Side-chain replacements in a nanobody designed against a peptidase M15A domain

The starting design is a 126-residue nanobody (VHH) modelled against a peptidase M15A C-terminal domain-containing protein from a hydrothermal vent metagenome. Every structure here, and every gain, loss or lack of effect, is a computed estimate rather than a measurement.

Target sequence: MSLIFFKMDEFVCGCGCGRNEIDPGFVAILDKIRTTYYDRPLVVTSGYRCPEWDKKVGGKGNHPTGSAVDMLVSKGTNMYDFTQACFAMGIPRVIVYRDKPHIHIDTVADKPKGVFVL

Starting nanobody: QVQLVESGGGLVQPGGSLRLSCAASGSISGFYERGWYRQAPGKQRELVAHIFSGGNGLYADSVKGRFTISRDNAKNTVYLQMNSLKPEDTAVYYCNEGEVYLEDDELQPDEKNQSWGQGTQVTVSS

A model of the two together, with the target as the first chain:
């Protein structure tokens, strides 16, 4: 399986530990979103986080599963189109932030589906 | 209040290399996002590179393949490795701490809540 737009090293933990336990299946979903449904730049601002780094940056355990990502997506039309693409690919969980330029999406098990605003 | 101090500038011949450092102290944001900007005489300040909390770097087209942004979280320091330098890279380089957003598929600084260093001069001349 070849990725067209994403490379695995884009998801490495931001703390410098070198760990990257991002789920390859999750990345394939992101790549399909970019290739098929959302033909605009998608910038990963945070991918996999080791548990220690996740705690330090105030995370809630999603990114350590390897099934979560933060992406830089403008609010408004771009965000509408991106979330529509995410739903088409079965992404159940989207978090939009009032005061941040990124969006969180995940397929983490046993969490409620929805669009949440923080 | 965060204090940013740039270092590593200087005079270098075309084709040469420099490594800029940006050390942070004081109150540091929890997002760990930093950028490098430059301003040449008579020009507006432009984004050169940005590093996100996850460690990914993005670059202006004019420096892609030649410059690399990186960081050392233990030292609260961000680096800009500049290779294959050209006279057009001559500028004062500024480090900042702050977020960026996309507008028309290009990175733009969020003008609010930006912290800036005082700059370091890079001169590329034979």
């Amino acid at each position: 399986m070849s990725l067209i737009f994403f490379k695995m090293d884009e998801f490495v933990c931001g703390c410098g530990c070198g760990r990257n336990e991002i789920d390859p299946g999750f990345v394939a979903i992101l790549d399909k979103i970019r290739t098929t449904y959302y033909d605009r730049p998608l910038v990963v601002t945070s991918g996999y986080r080791c548990p220690e780094w996740d705690k330090k940056v105030g995370g809630k355990g999603n990114h350590p599963t390897g099934s979560a990502v933060d992406m830089l997506v403008s609010k408004g039309t771009n965000m509408y189109d991106f979330t529509q693409a995410c739903f088409a690919m079965g992404i159940p969980r989207v978090i939009v932030y009032r005061d941040k330029p990124h969006i969180h999406i995940d397929t983490v098990a046993d969490k409620p589906k929805g669009v949440f605003v923080l | 209040q965060v204090q940013l101090v740039e270092s590593g500038g200087g005079l270098v011949q075309p084709g040469g290399s420099l490594r800029l450092s940006c050390a942070a102290s004081g109150s540091i944001s929890g997002f760990y996002e930093r950028g490098w900007y430059r301003q040449a005489p008579g020009k507006q300040r432009e984004l050169v590179a940005h590093i996100f909390s996850g460690g990914n770097g993005l670059y202006a087209d004019s420096v892609k393949g030649r410059f690399t942004i990186s960081r050392d979280n233990a030292k609260n320091t961000v680096y800009l490795q500049m290779n294959s330098l050209k006279p057009e890279d001559t500028a004062v380089y500024y480090c900042n701490e702050g977020e960026v957003y996309l507008e028309d598929d290009e990175l733009q600084p969020d003008e609010k809540n930006q912290s800036w260093g005082q700059g370091t001069q890079v001169t590329v001349s034979s």

Numbering runs sequentially along each chain, not by an antibody scheme. The nanobody's CDR2 lies along a target loop: F52 rests against target V43, T45 and L72, while S53 and G54 hydrogen bond to the backbone of target T45. Binder N56 bonds to the backbone of target E10 and V44, and binder L58 leans on target V43. In CDR1, Y32 meets the target's helical W53 and V57, and framework residues R71 and N73 bond to the backbone of target G14. From CDR3, E99 touches target P101, D105 touches target P41, and L102 lies against target L72 while bonding to target S74.

Each mutant is built from and compared with the template, the best design so far. Replacements always refer to the nanobody.

1. F52L/L58M is predicted to be severely damaging. Both CDR2 positions originally contact target V43, and F52 also reaches target T45 and L72. The mutant has no reliable pose, so its new contacts are unknown. Both replacements stay hydrophobic, which suggests that shape matters here too.

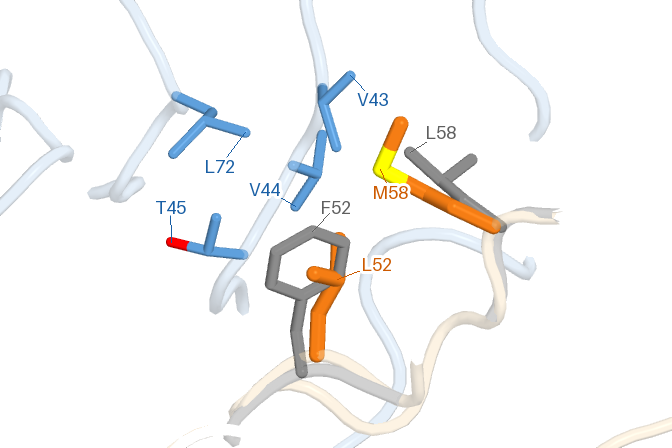
F52L/L58M overlaid on the template's pose near target V43, T45 and L72, with old side chains gray, new ones orange and target residues blue. Here and below, any dashes link polar atoms that lie close in one sampled model; the discussion ignores those that don't recur across predictions.

2. The CDR2 pair F52T/G54S is predicted to be very damaging, and the model cannot place the mutant with confidence. Threonine offers much less nonpolar surface than the ring it replaces, and serine adds a side chain where G54 meets target T45 backbone to backbone. Either could be responsible.

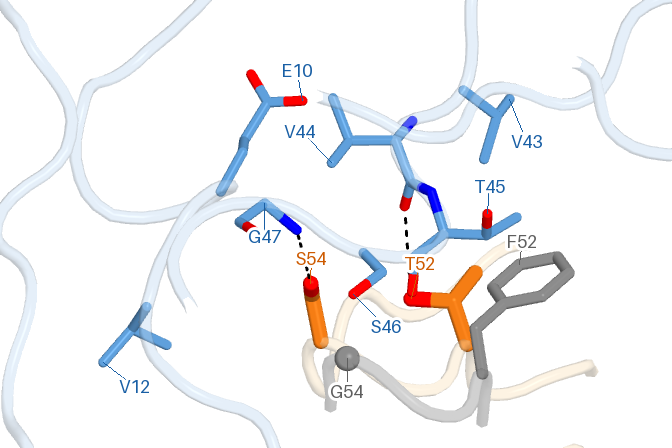
F52T/G54S beside target V43, V44, T45 and S46.

3. S29D/F52T/S53Y is predicted to be damaging. Binder T52 contacts target T45 and bonds to its backbone, but no longer reaches target V43 or L72. Binder Y53 gives up the serine's bond to that backbone and instead bonds to target D70 and H102, while position 29 in CDR1 stays out of contact. Binder G54 gains a bond to target G14, and binder L102 loses its bond to target S74. The new polar contacts apparently do not make up for what is lost.

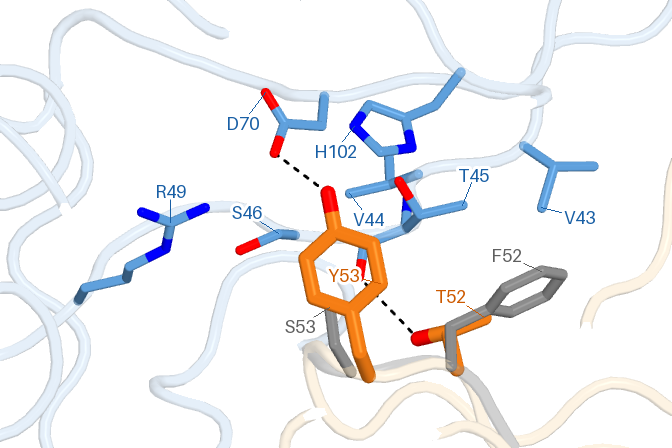
F52T/S53Y with target V43, T45, D70 and H102.

4. For F52N/G54T, the prediction is heavily damaging, with no dependable pose. A small polar amide replaces the ring over target V43 and L72, and a branched residue replaces the glycine beside target T45. Lost nonpolar contact and a crowded backbone are both plausible causes.

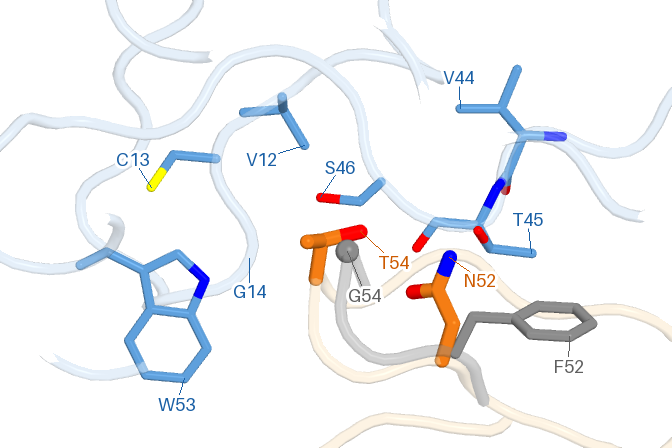
F52N/G54T superimposed on the template's pose, near target G14, V44 and T45.

5. F52Y/G55Q/Y101F is predicted to be severely damaging. In the template, binder G55 only grazes target G14, and binder Y101 only grazes target L72 and P101. Tyrosine keeps the ring at 52 but adds a hydroxyl near a largely nonpolar patch, and glutamine may restrict the CDR2 turn. Without a trustworthy pose, neither idea can be checked.

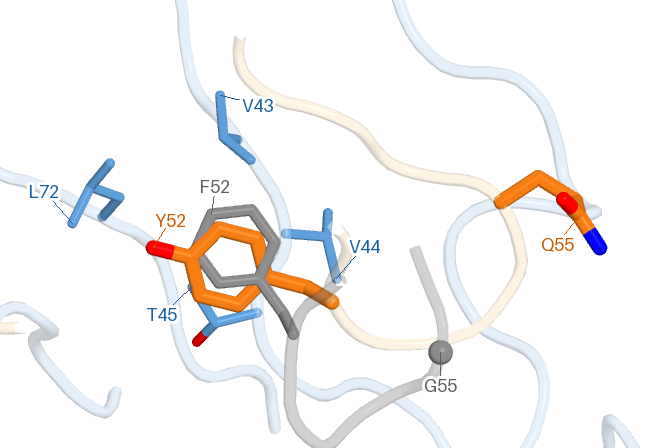
F52Y/G55Q near target V43, T45 and L72.

6. Together, F31L/G54Y/L107S are predicted to be highly damaging, leaving the pose uncertain. Binder F31 has no stable contact to lose, and binder L107 merely brushes target L72. The likeliest cause is the large tyrosine at 54, where glycine lets the two backbones approach closely, although this replacement is not isolated.

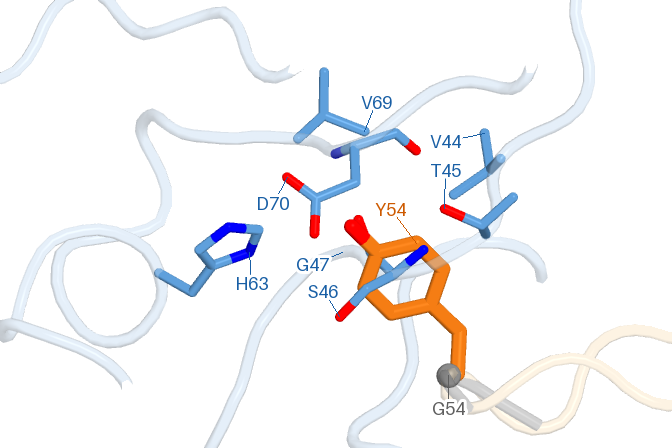
G54Y overlaid on the template's pose, near target T45, S46, H63 and D70.

7. F52G/S53P/N113D is predicted to be very damaging and yields no convincing pose. Glycine removes the side chain that covers target V43, T45 and L72. Proline stiffens CDR2 and cannot donate a hydrogen bond to the backbone of target T45. Binder N113, in CDR3, has no regular contact, so suspicion falls mainly on CDR2.

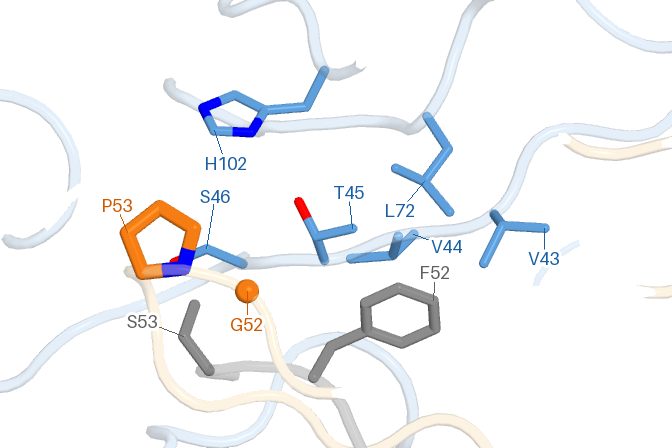
F52G/S53P with target V43, T45, L72 and H102.

8. The combination F31L/L58G/D105F is predicted to be severely damaging. Position 31 is out of contact in the template, but glycine at 58 removes a side chain from target V43, and phenylalanine puts a bulky, uncharged ring where D105 meets target P41. No pose is secure enough to show which matters.

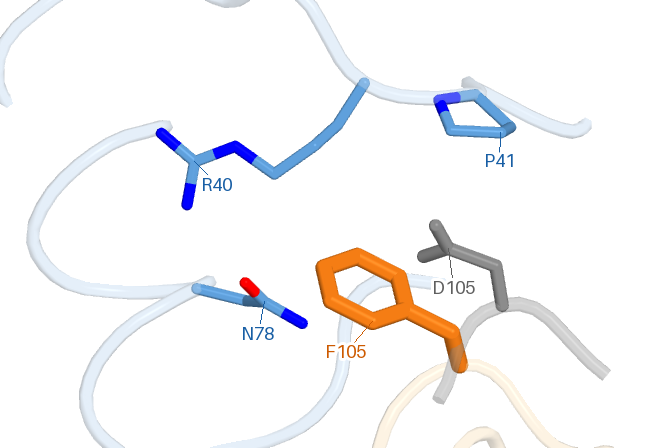
D105F beside target R40, P41 and N78.

9. Y32D/Y101A/D105N is predicted to be damaging. Binder D32 loses the tyrosine's contact with target W53 and V57, whereas N105 still meets target P41 and A101 still skims target P101. Binder S53 and R71 also lose their bonds to the target backbone, and binder N56 no longer rests against target E10. A short, charged side chain suits a tryptophan and valine surface poorly, so Y32D is the leading suspect.

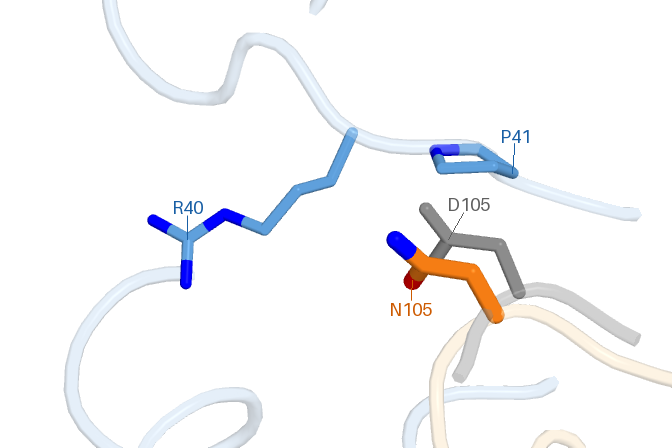
D105N next to target R40 and P41.

10. With F52N/L102Y, the result is predicted to be strongly damaging, and the binder's position is unresolved. Both original side chains lie against target L72, so this mutant disturbs that nonpolar contact from CDR2 and CDR3 at once. Every mutant lacking F52 has so far fared worse, though each carries other replacements.

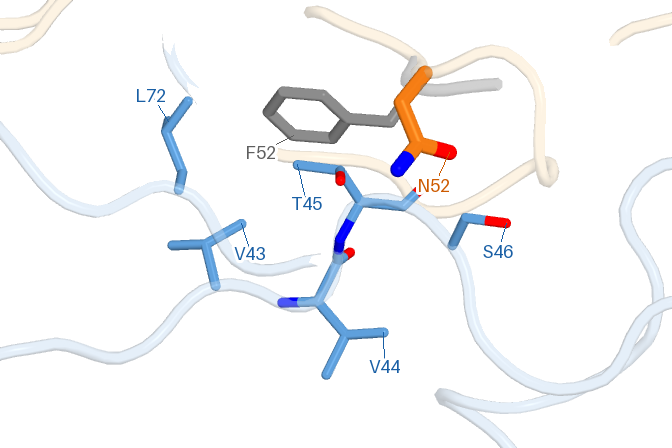
F52N superimposed on the template's pose, with target V43, T45 and L72.

11. Y32G/N56F is predicted to be severely damaging. Glycine strips away the ring facing target W53 and V57, and the phenylalanine side chain cannot reproduce the hydrogen bonds from N56 to target E10 and V44. The model finds no credible pose, perhaps because separate anchors are removed together.

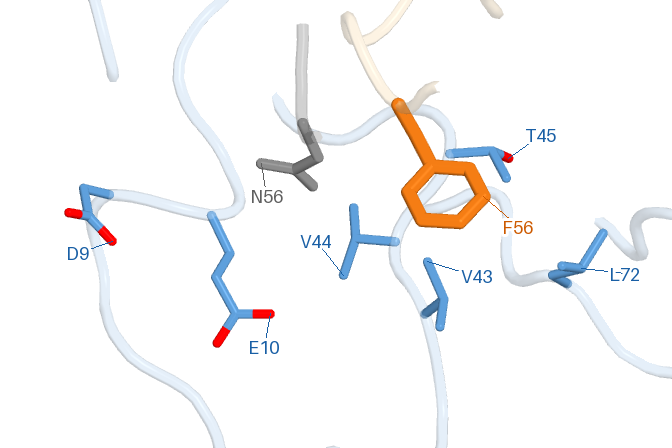
N56F near target D9, E10, V43 and V44.

12. E99Y/V100I/Y101E, in CDR3, is predicted to be advantageous and becomes the template. Binder E99 meets only target P101, whereas Y99 also lies against target K100. Binder I100 and E101 remain at the fringe of target L72 and P101, and binder L102 loses its bond to target S74. An aromatic ring suits the nonpolar parts of proline and lysine, which may explain the gain, but the credit belongs to the set.

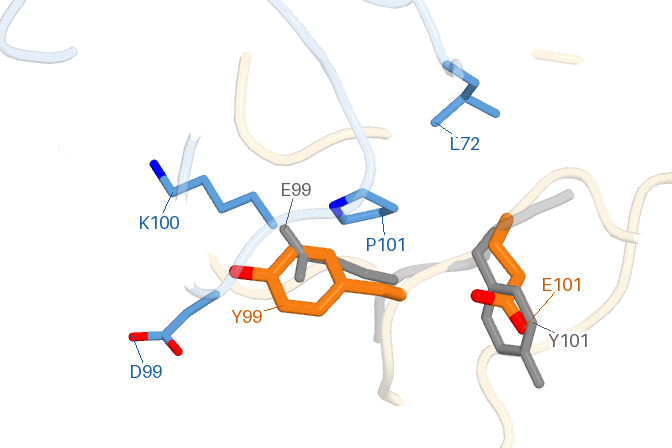
E99Y/Y101E with target L72, D99, K100 and P101.

13. Further along CDR3, L107F/D110Y/N113Y is predicted to be advantageous. Binder F107 settles against target V43 and L72, which leucine only brushed. Positions 110 and 113 come into contact: Y110 covers target D99, K100 and P101, and Y113 meets target D99. Binder K112 gains a salt bridge to that aspartate, and binder Y99 reaches target H102. In exchange, binder L102 eases away from target L72, and binder D105 loses contact with target P41 and a salt bridge to target R40. Broader aromatic contact, and perhaps less negative charge near target D99, appear to outweigh these losses. This mutant is the new template.

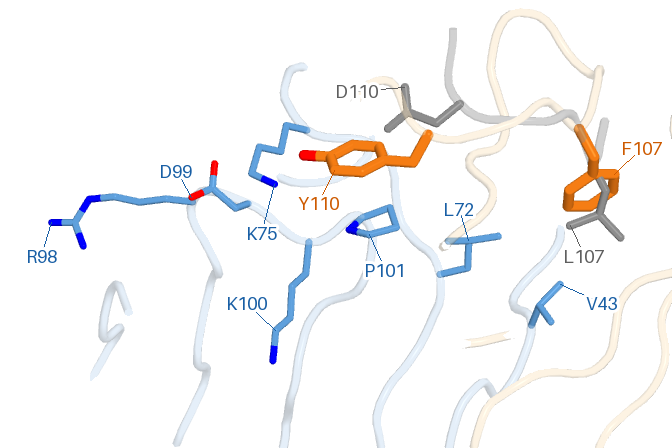
L107F/D110Y with target V43, L72, D99, K100 and P101.

14. S53D/G57T/L58V is predicted to be tolerated, with no clear change, so the template stays. Binder D53 trades the serine's bond to target T45 for glancing contacts that include target S46 and R49. Neither binder position 57 nor 58 makes steady contact before or after, since L58 has already drifted from target V43 in this template. The bond from S53 therefore seems dispensable here.

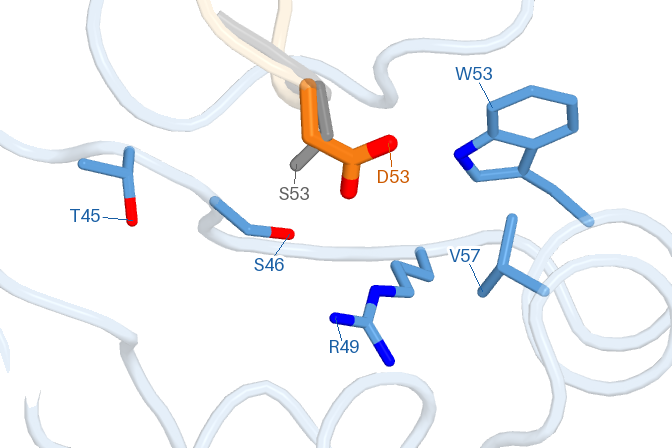
S53D among target T45, S46, R49 and W53.

15. F31G/S53Y/G54S is predicted to be severely damaging. Binder Y53 lies against target S46 and V57, both Y53 and S54 bond backbone to backbone with target T45, and S54 adds a bond to target V44. Position 31 remains out of contact. These contacts do not explain the loss, although strain in CDR2 or a looser CDR1 might.

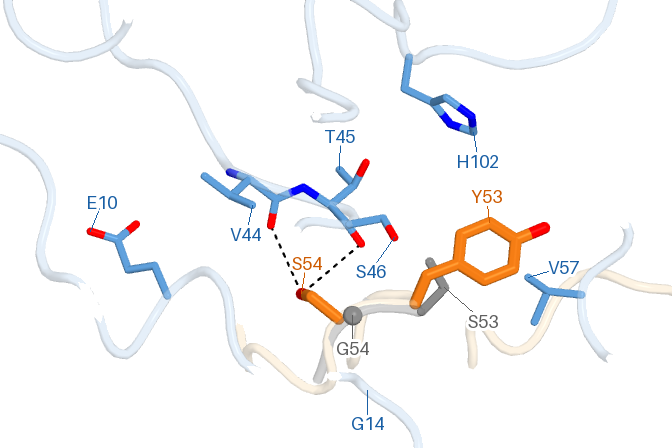
S53Y/G54S near target V44, T45, S46 and V57.

16. The mutant F31I/S53D/E106R is predicted to be tolerated, leaving the template unchanged. In place of the bond to target T45, binder D53 bonds to target S46 and forms a salt bridge with target R49, but it also sits near the like charge of target D70. Attraction and repulsion may roughly cancel. Positions 31 and 106 stay out of contact, while binder Y32 gains contact with target K56 and binder Y99 loses target H102.

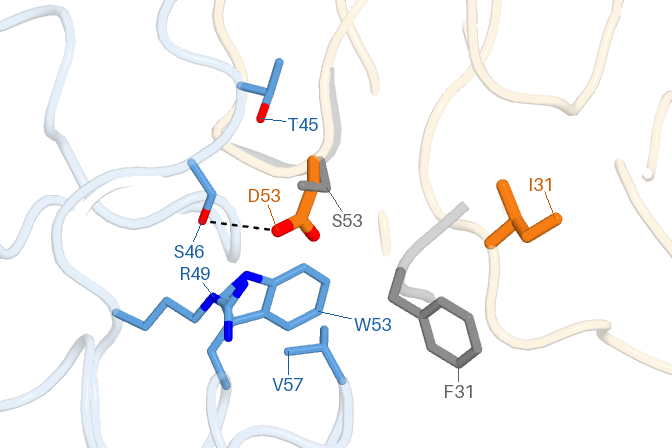
F31I/S53D with target T45, S46, R49 and W53.

17. N56Y/L102K/F107W is predicted to be highly damaging. Binder Y56 rests on target V43 but lacks the asparagine's bonds to target E10 and V44. Binder K102 loses the leucine's light touch on target L72 and S74, and W107 keeps target L72 but not V43. Binder K112 gains closer contact with target D99, evidently too little to compensate. As in mutant 11, a ring seems a poor substitute for the small amide at 56.

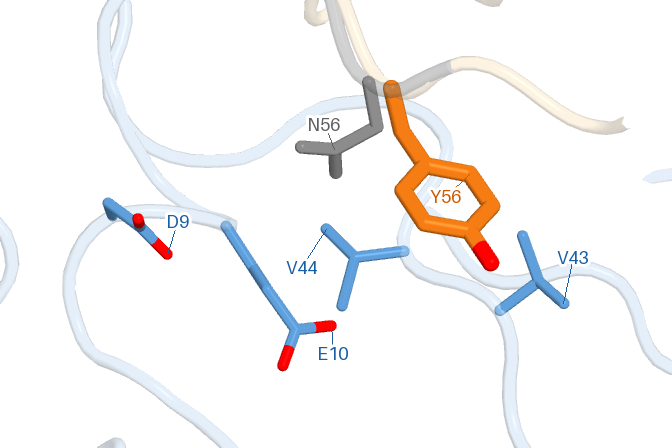
N56Y beside target D9, E10, V43 and V44.

18. F31I/L58V is predicted to be advantageous and is carried forward. Binder I31, like F31, makes no steady contact, and V58 gains only a light touch on target V43. Neighbouring binder Y32 now lies against target K56 and bonds to its backbone, while binder Y99 loses target H102. The Y32 contact with target K56 also appears in mutant 16, so I31 may act indirectly by adjusting CDR1. Each replacement was earlier part of a neutral mutant, and neither is tested alone.

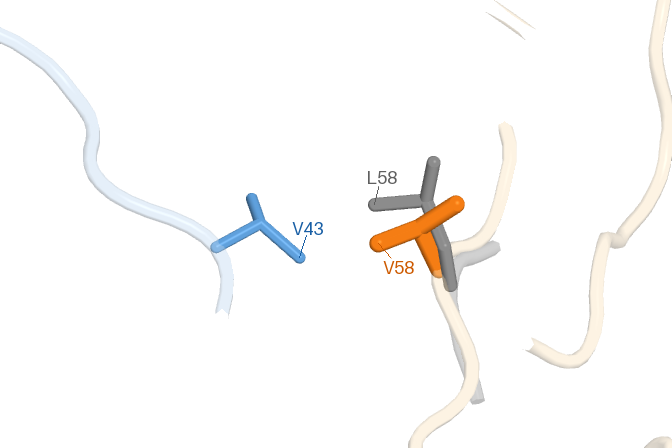
L58V next to target V43.

The best design overall is mutant 18, which carries F31I/L58V/E99Y/V100I/Y101E/L107F/D110Y/N113Y. It is predicted to be far better than the start, and its interface is modelled with confidence.

Final nanobody: QVQLVESGGGLVQPGGSLRLSCAASGSISGIYERGWYRQAPGKQRELVAHIFSGGNGVYADSVKGRFTISRDNAKNTVYLQMNSLKPEDTAVYYCNEGYIELEDDEFQPYEKYQSWGQGTQVTVSS

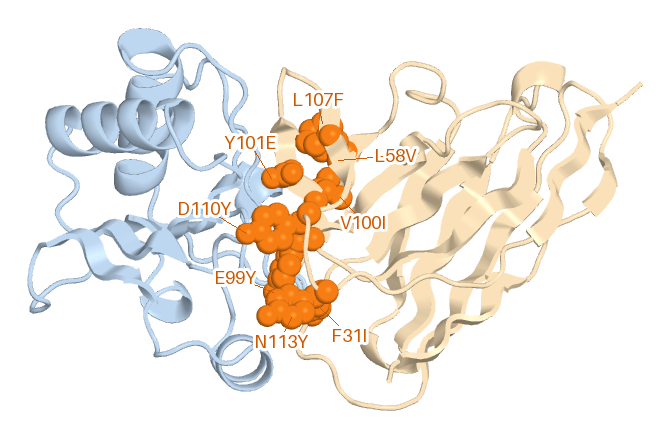
The final complex, with the target pale blue, the binder pale orange and side chains that differ from the start as orange spheres.

Against this target, the predictions favor a compact CDR2 that hydrogen bonds to exposed backbone: a small polar residue at binder 53, glycine at 54 beside target T45, and asparagine at 56 for target E10 and V44. Framework R71 and N73 add bonds around target G14. The nonpolar patch at target V43 and L72 is best served by binder F52 and F107, with L102 alongside, and target W53, K56 and V57 by binder Y32. Over target D99, K100 and P101, the predictions favor tyrosines at binder 99, 110 and 113, with K112 pairing with the aspartate. They argue against replacing binder F52 or G54, shrinking Y32, or putting a ring at 53 or 56, though all these replacements occur only in combinations.